# Design review: a minibinder for the Helicobacter exodeoxyribonuclease VII small subunit

The starting design is a 78-residue minibinder that lays its third helix along a largely hydrophobic, helical face of the exodeoxyribonuclease VII small subunit from Helicobacter. All structures and binding effects here are computed, and none has been measured in a laboratory.

Target sequence: MEQTLDFEEYLQNVTQCLERLGDESIGLNESLELYKSGMENLQKAQKLLENAQVQCETLKMQFTKDEE

Starting design: QSADELYAESEKQIKEIEKKDPKAAKELKKDLKDVKKSHKEVEKHPGKGAKRLIINILKLILNIIIATIRIIVASALN

Backbone model:
Amino acid sequence: MEQTLDFEEYLQNVTQCLERLGDESIGLNESLELYKSGMENLQKAQKLLENAQVQCETLKMQFTKDEE
Amino acid sequence: QSADELYAESEKQIKEIEKKDPKAAKELKKDLKDVKKSHKEVEKHPGKGAKRLIINILKLILNIIIATIRIIVASALN
Repeated sequence: MEQTLDFEEYLQNVTQCLERLGDESIGLNESLELYKSGMENLQKAQKLLENAQVQCETLKMQFTKDEE
Repeated sequence: QSADELYAESEKQIKEIEKKDPKAAKELKKDLKDVKKSHKEVEKHPGKGAKRLIINILKLILNIIIATIRIIVASALN
């Protein structure tokens, strides 16, 4: 249930972490929490990408034409 | 130790991307260089260096994922 976000939302969460990290007012502790959150979202996005890559290769093999 | 793991993983993924998108790989190599530079800065300026290192790591991995998805989409459209 915790992985209900789609790929685009995970990347948007990372972008928000980067925007927050650009704020010079945040301290080291908040920066480390943003790092943890950003890395978690990146790991989840990467997992979805790997699954999508497998699905794309499967579809490509099913509908691949001889291009020669 | 952990940094070595990140560098090796990133170099591997950048090499794979370079085979299909050399322009993206060039940008990713620059991002990796920024990570290595900021990693050294942490040793001299832990507070400021740590924040910059965090930013650069997140940027590198985000950009690798973006480049990879572009390659996957291009392959699916062929």

At one end of the interface, binder Lys51 hydrogen-bonds to the backbone of Asp23 in a target loop. Binder Ile54, Leu58 and Leu62 follow on successive turns, meeting a surface that includes target Leu21, Tyr35, Leu18 and Leu42. At the other end, binder Thr68, Ile69 and Ile72 gather around target Leu49. Each mutant is built on and compared with the baseline, the best design so far.

## 1. Ile61Val

Ile61Val is predicted to be neutral and is not kept. Isoleucine rests against target Met39 and Leu42, while the shorter valine reaches only Leu42. This position's contact with Met39 therefore appears dispensable.

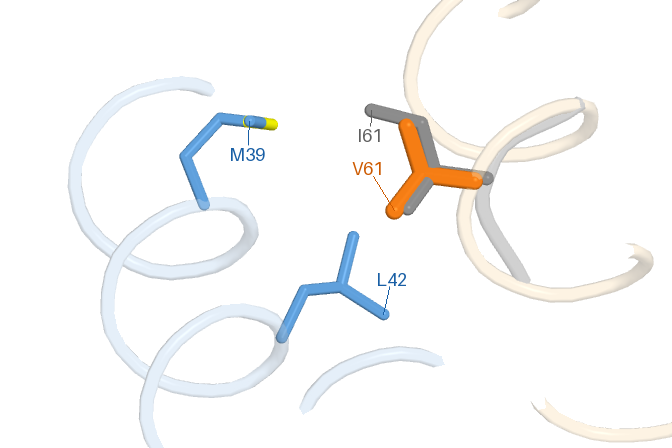
Ile61Val, with the old side chain in gray, the new one in orange, and target Met39 and Leu42 in blue. Only one of the repeated predictions is pictured each time, with dashes for its possible hydrogen bonds; the text counts only contacts that most of the models share.

## 2. Leu58Ala

With Leu58Ala the modelled interaction gets weaker, so leucine stays. It sits among target Leu18, Tyr35, Gly38 and Met39, where glycine's lack of a side chain probably leaves a hollow. The mutant cannot be placed reliably, but alanine is presumably too small to fill that space.

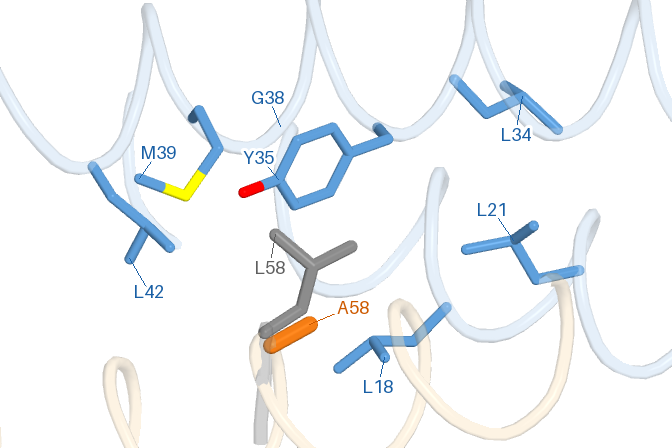
Leu58Ala laid onto the baseline's pose, among target Leu18, Tyr35, Gly38 and Met39.

## 3. Leu62Ile

Leu62Ile scores below the baseline and is dropped. Leucine contacts target Leu11, Val14 and Leu42, whereas the mutant's binding geometry is uncertain. Isoleucine has the same size but branches nearer the backbone, which suggests a problem of shape.

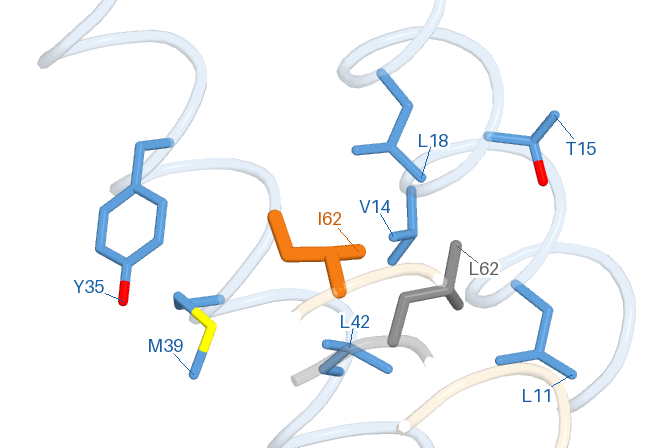
Leu62Ile near target Leu11, Val14, Thr15 and Leu42.

## 4. Ile54Val

Ile54Val comes out behind in the prediction and is set aside. Isoleucine fits against target Leu21, Ser31, Leu32 and Tyr35. No dependable arrangement emerges for the mutant, though valine, a carbon shorter, may cover too little of this patch.

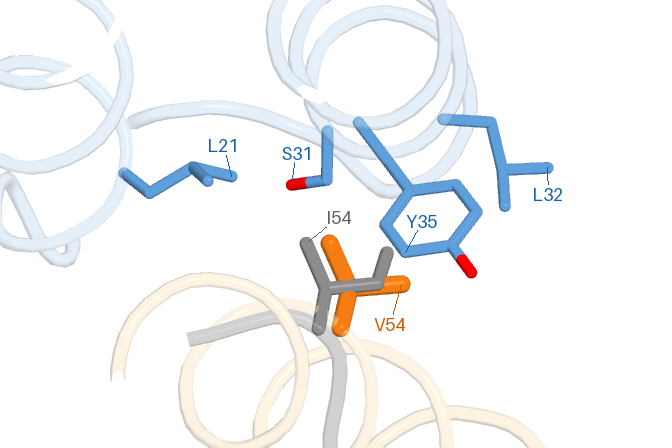
Ile54Val beside target Leu21, Ser31, Leu32 and Tyr35.

## 5. Ile72Lys

Ile72Lys is predicted to be deleterious, and the baseline stands. Isoleucine lies against target Leu49 and Gln53; where lysine would sit is unresolved. One plausible cost is bringing an unpaired charge next to the nonpolar Leu49.

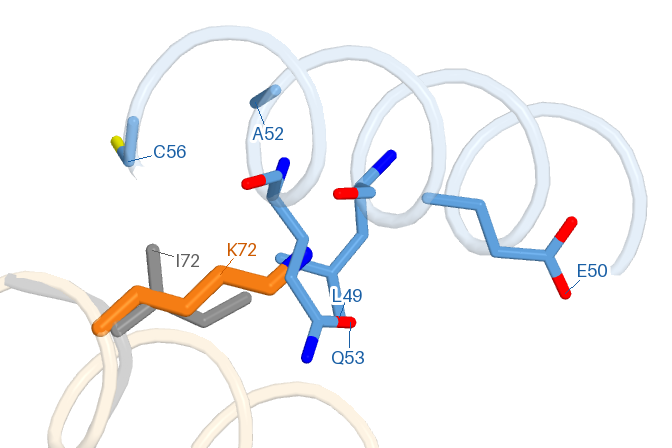
Ile72Lys overlaid on the baseline's pose, near target Leu49, Glu50 and Gln53.

## 6. Ile72Met

Ile72Met scores about level with the baseline and is not adopted. Methionine retains target Leu49 and Gln53 and extends to Ala52 and Cys56, while binder Ile69 picks up target Phe7. The wider coverage brings no evident predicted benefit.

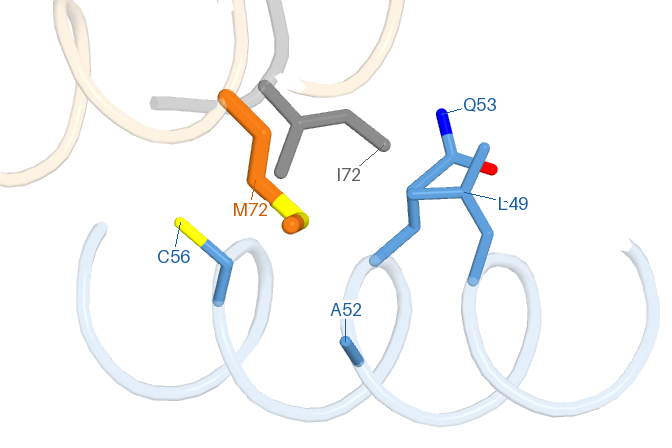
Ile72Met with target Leu49, Ala52, Gln53 and Cys56.

## 7. Leu58Ile

The modelled interaction gets weaker with Leu58Ile, which is discarded. Leucine's fit among target Leu18, Tyr35, Gly38 and Met39 gives way to a poorly defined complex. Together with the alanine result, this suggests that the site needs leucine's shape as well as its bulk.

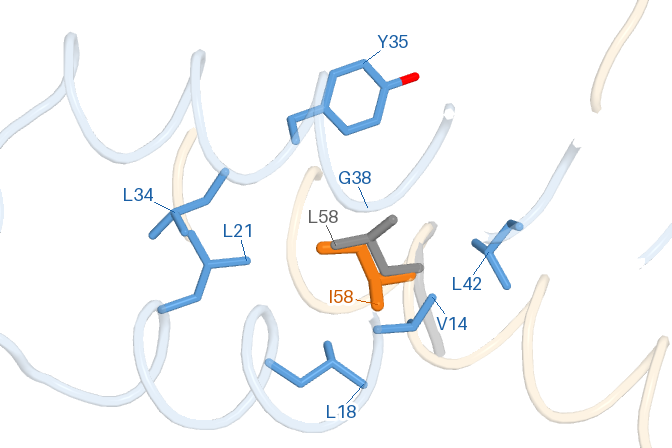
Leu58Ile superimposed on the baseline's pose, beside target Leu18, Tyr35 and Gly38.

## 8. Leu62Trp

Leu62Trp comes out behind in the prediction and is not retained. The mutant has no trustworthy placement, so its contacts are unknown. The rigid indole ring may be too large for the space leucine occupies between target Leu11, Val14 and Leu42.

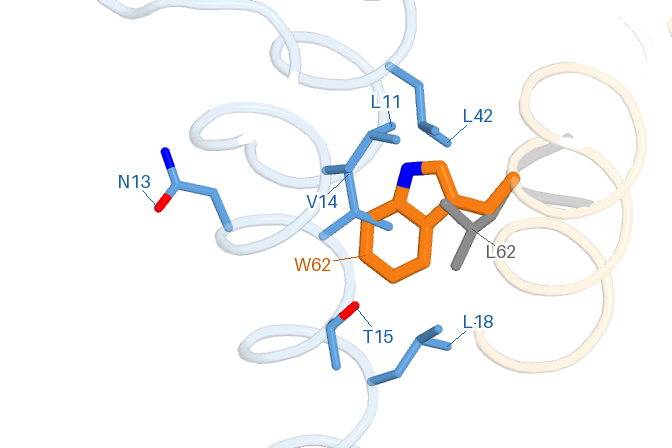
Leu62Trp laid onto the baseline's pose, near target Leu11, Val14 and Leu42.

## 9. Leu62Lys

Leu62Lys is predicted to be beneficial and becomes the baseline. Lysine gives up target Leu11 and Leu42, stays against Val14 and forms a hydrogen bond to Thr15. Binder Ile69 also gains target Phe7. Unlike isoleucine or tryptophan, lysine is slender and flexible, which probably lets its carbons cover nonpolar surface while its amino group reaches the threonine.

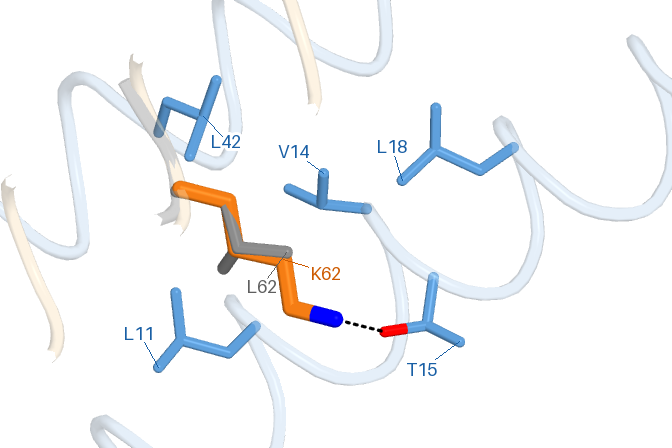
Leu62Lys with target Leu11, Val14, Thr15 and Leu42.

## 10. Ile72Pro

Ile72Pro leaves the modelled interaction about the same and is not carried forward. Proline loses target Leu49 and only grazes Gln53. It usually disrupts helices, so its tolerance here may reflect how close this position is to the binder's end.

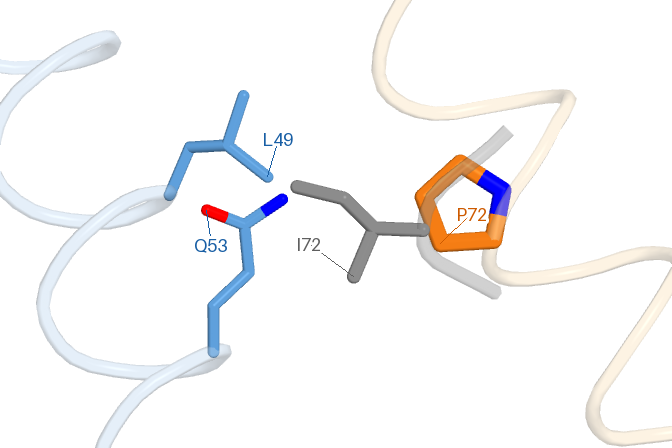
Ile72Pro beside target Leu49 and Gln53.

## 11. Ala50Ser

Ala50Ser is neutral in the prediction, and alanine stays. Either side chain merely brushes target Leu28, so the added hydroxyl seems to have little to act on. Binder Ile65 gains contact with target Gln46, without apparent effect.

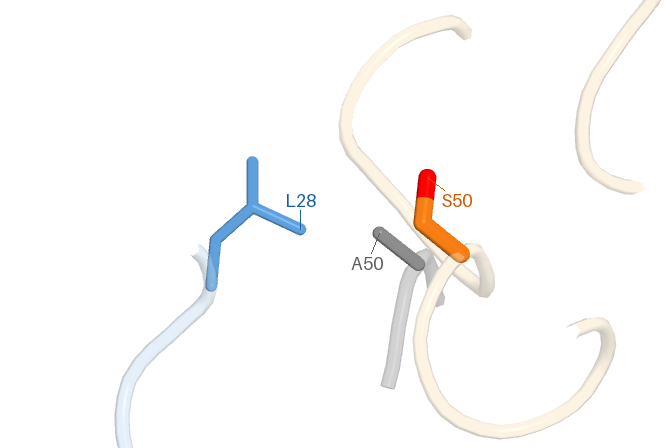
Ala50Ser near target Leu28.

## 12. Ile54Met

With Ile54Met the modelled interaction gets much stronger, and the change is kept. Methionine holds target Ser31, Leu32 and Tyr35 but releases Leu21. Elsewhere, binder Ile55 gains target Leu18, and binder Ile65 trades target Leu42 for Gln46. An unbranched side chain may let the helix settle differently, but the contacts do not explain so large a gain.

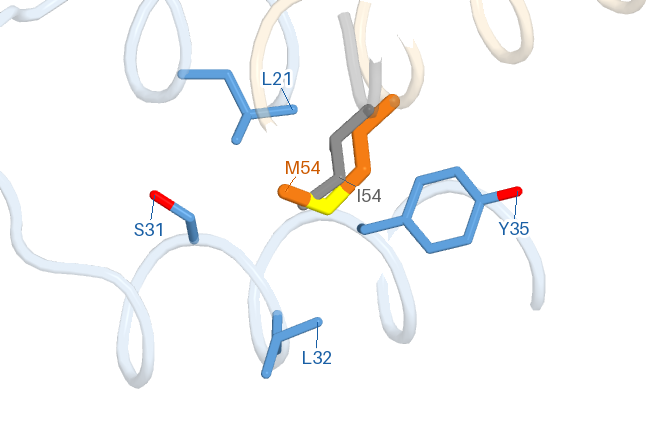
Ile54Met among target Leu21, Ser31, Leu32 and Tyr35.

## 13. Lys51Arg/Ile65Leu

Lys51Arg/Ile65Leu scores above the baseline, and both changes go forward. Binder Lys51 touches target Leu21 and Ile26 and hydrogen-bonds to the Asp23 backbone. Arginine instead bonds to the Leu21 backbone and lies along target Glu24, forming a salt bridge. At binder position 65, leucine keeps target Phe7 and Gln46 and adds Ala45 and Leu49. The charge pairing, the fuller packing or both could be responsible.

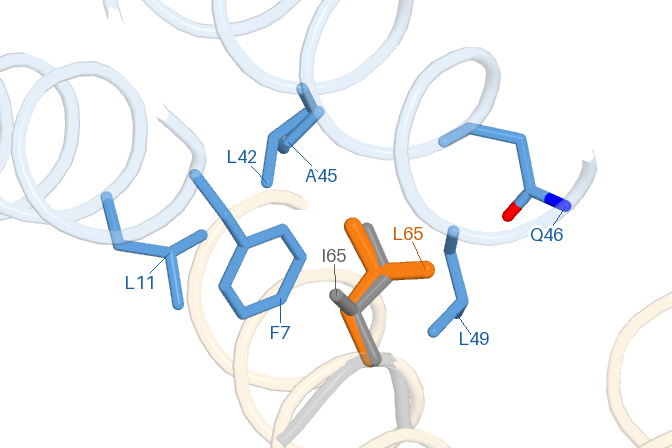
Ile65Leu with target Phe7, Ala45, Gln46 and Leu49.

## 14. Ile72Phe

Ile72Phe comes out roughly even in the prediction and is left behind. The ring adds target Ala52 and Cys56 to Leu49 and Gln53, but binder Leu65 loses target Phe7, Ala45 and Leu49. These gains and losses may cancel.

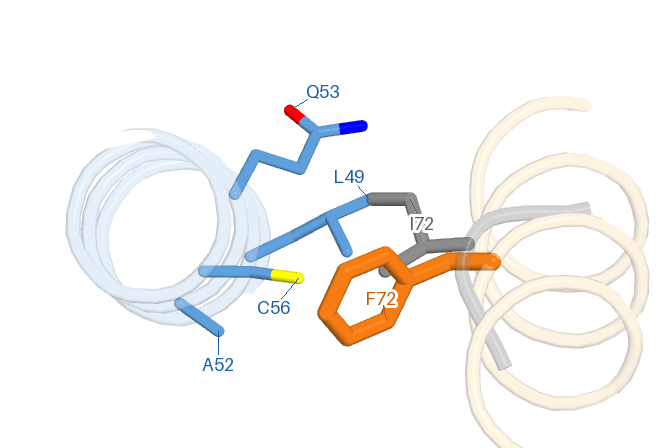
Ile72Phe beside target Leu49, Ala52, Gln53 and Cys56.

## 15. Ile69Lys

Ile69Lys comes out ahead in the prediction and joins the baseline. Lysine preserves isoleucine's contacts with target Phe7 and Leu49 and adds a salt bridge to Glu8. The likely advantage is a complementary charge gained without sacrificing nonpolar contact.

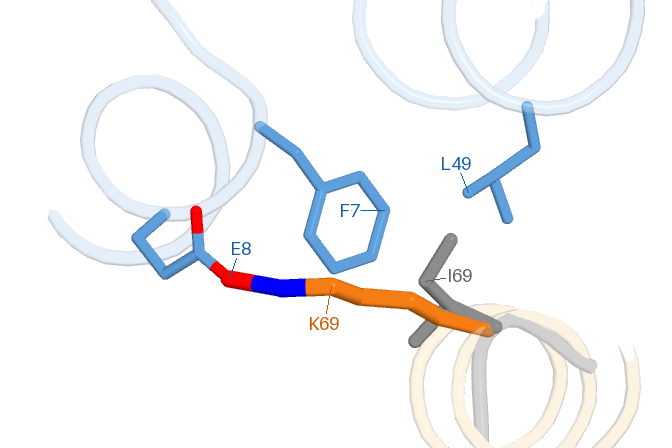
Ile69Lys with target Phe7, Glu8 and Leu49.

## 16. Ile61Tyr

Ile61Tyr is predicted to be neutral, so isoleucine remains. Tyrosine meets the same target residues, Met39 and Leu42, and its hydroxyl finds no evident partner. With valine also tolerated, this position seems fairly indifferent to size.

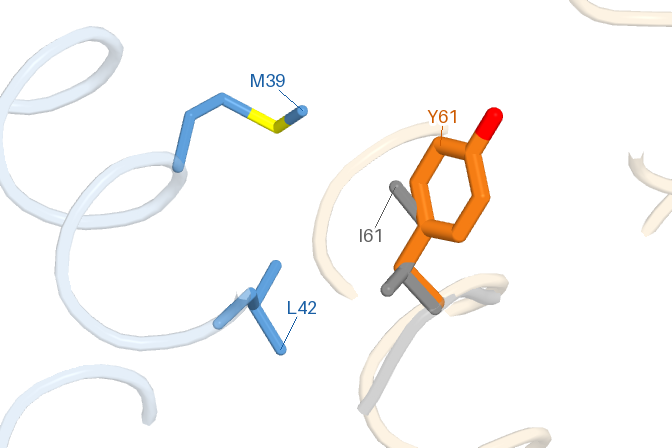
Ile61Tyr next to target Met39 and Leu42.

## 17. Arg51Lys/Lys59Leu

Arg51Lys/Lys59Leu scores on a par with the baseline, and neither change is kept. Binder position 51 loses target Leu21 and the Glu24 salt bridge, returning to the Asp23 backbone. At binder position 59, leucine settles against target Leu18, which lysine hardly reaches. The changes may offset each other, or each may matter little, so arginine's own contribution remains open.

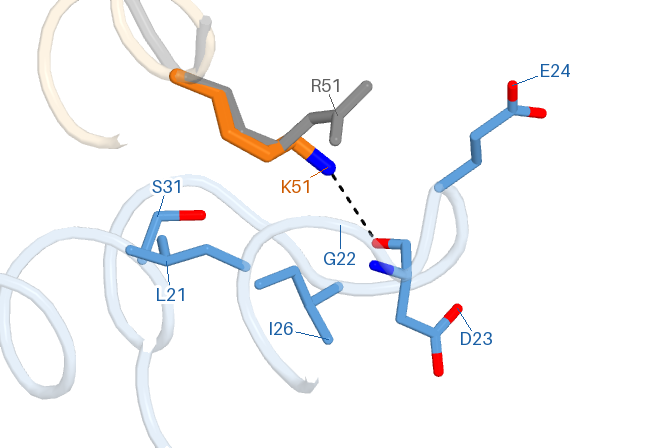
Arg51Lys near target Leu21, Asp23, Glu24 and Ile26.

## 18. Met54Ile

Met54Ile leaves the modelled interaction essentially unchanged, and methionine stays. Isoleucine regains target Leu21 alongside Ser31, Leu32 and Tyr35. Binder Arg51 gains target Ile26, while binder Lys62 loses target Val14. Methionine's large earlier advantage does not reappear, perhaps because binder positions 51, 65 and 69 have since changed.

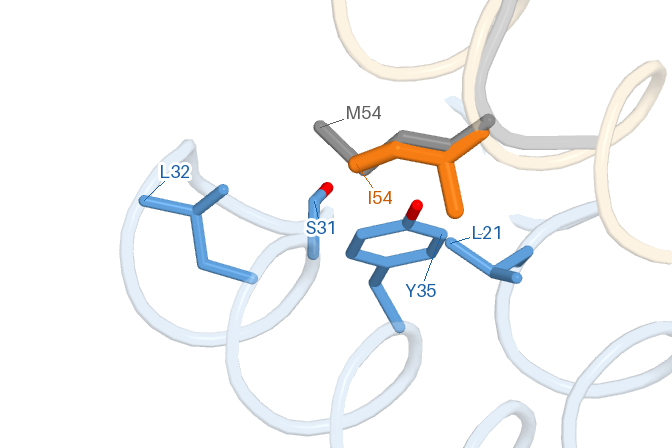
Met54Ile with target Leu21, Ser31, Leu32 and Tyr35.

## 19. Met54Tyr/Thr68Val

Met54Tyr/Thr68Val is predicted to be neutral and is not adopted. Tyrosine covers target Ser31, Leu32 and Tyr35 as methionine does, and valine meets target Leu49 as threonine does. Binder Arg51 gains target Ile26. The largely preserved contacts fit the outcome, though neither change is tested alone.

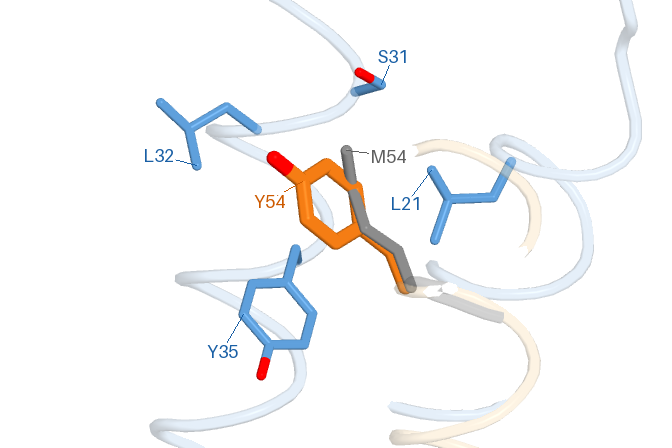
Met54Tyr beside target Leu21, Ser31, Leu32 and Tyr35.

## The final design

The best design is the mutant from section 15. It carries Lys51Arg/Ile54Met/Leu62Lys/Ile65Leu/Ile69Lys, comes out far ahead of the start in the prediction, and has a confidently modelled interface.

Final sequence: QSADELYAESEKQIKEIEKKDPKAAKELKKDLKDVKKSHKEVEKHPGKGARRLMINILKLIKNILIATKRIIVASALN

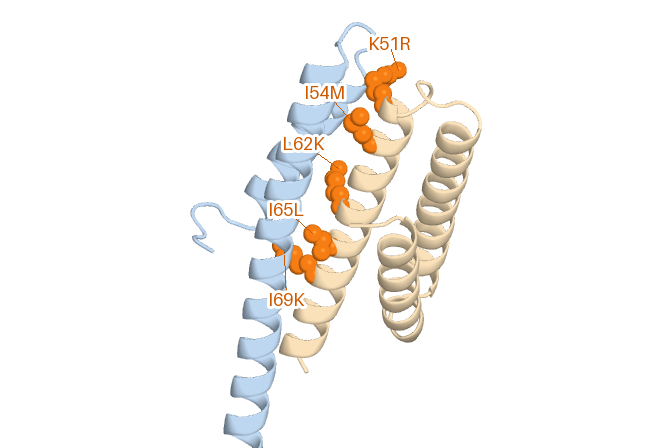
The whole final complex, with the target in pale blue, the binder in pale orange and side chains that differ from the start as orange spheres.

## What this target wants from a binder

The predictions favor a helix with a closely fitted hydrophobic core. Binder position 58 prefers leucine over alanine or isoleucine opposite target Tyr35 and Gly38. Position 54 appears to need more bulk than valine against target Ser31, Leu32 and Tyr35; methionine serves well, although its lead over isoleucine depends on the surrounding sequence.

They also favor long, flexible side chains that cross nonpolar surface to a polar partner: binder Lys62 reaches target Thr15, and binder Lys69 reaches target Glu8. Binder Arg51, by target Glu24, and binder Leu65, between target Phe7 and Leu49, are supported only as a pair.

Binder positions 61 and 72 accept varied side chains, and enlarging them brings no predicted gain. The choices the predictions argue against are valine at 54, alanine or isoleucine at 58, isoleucine or tryptophan at 62, and lysine at 72.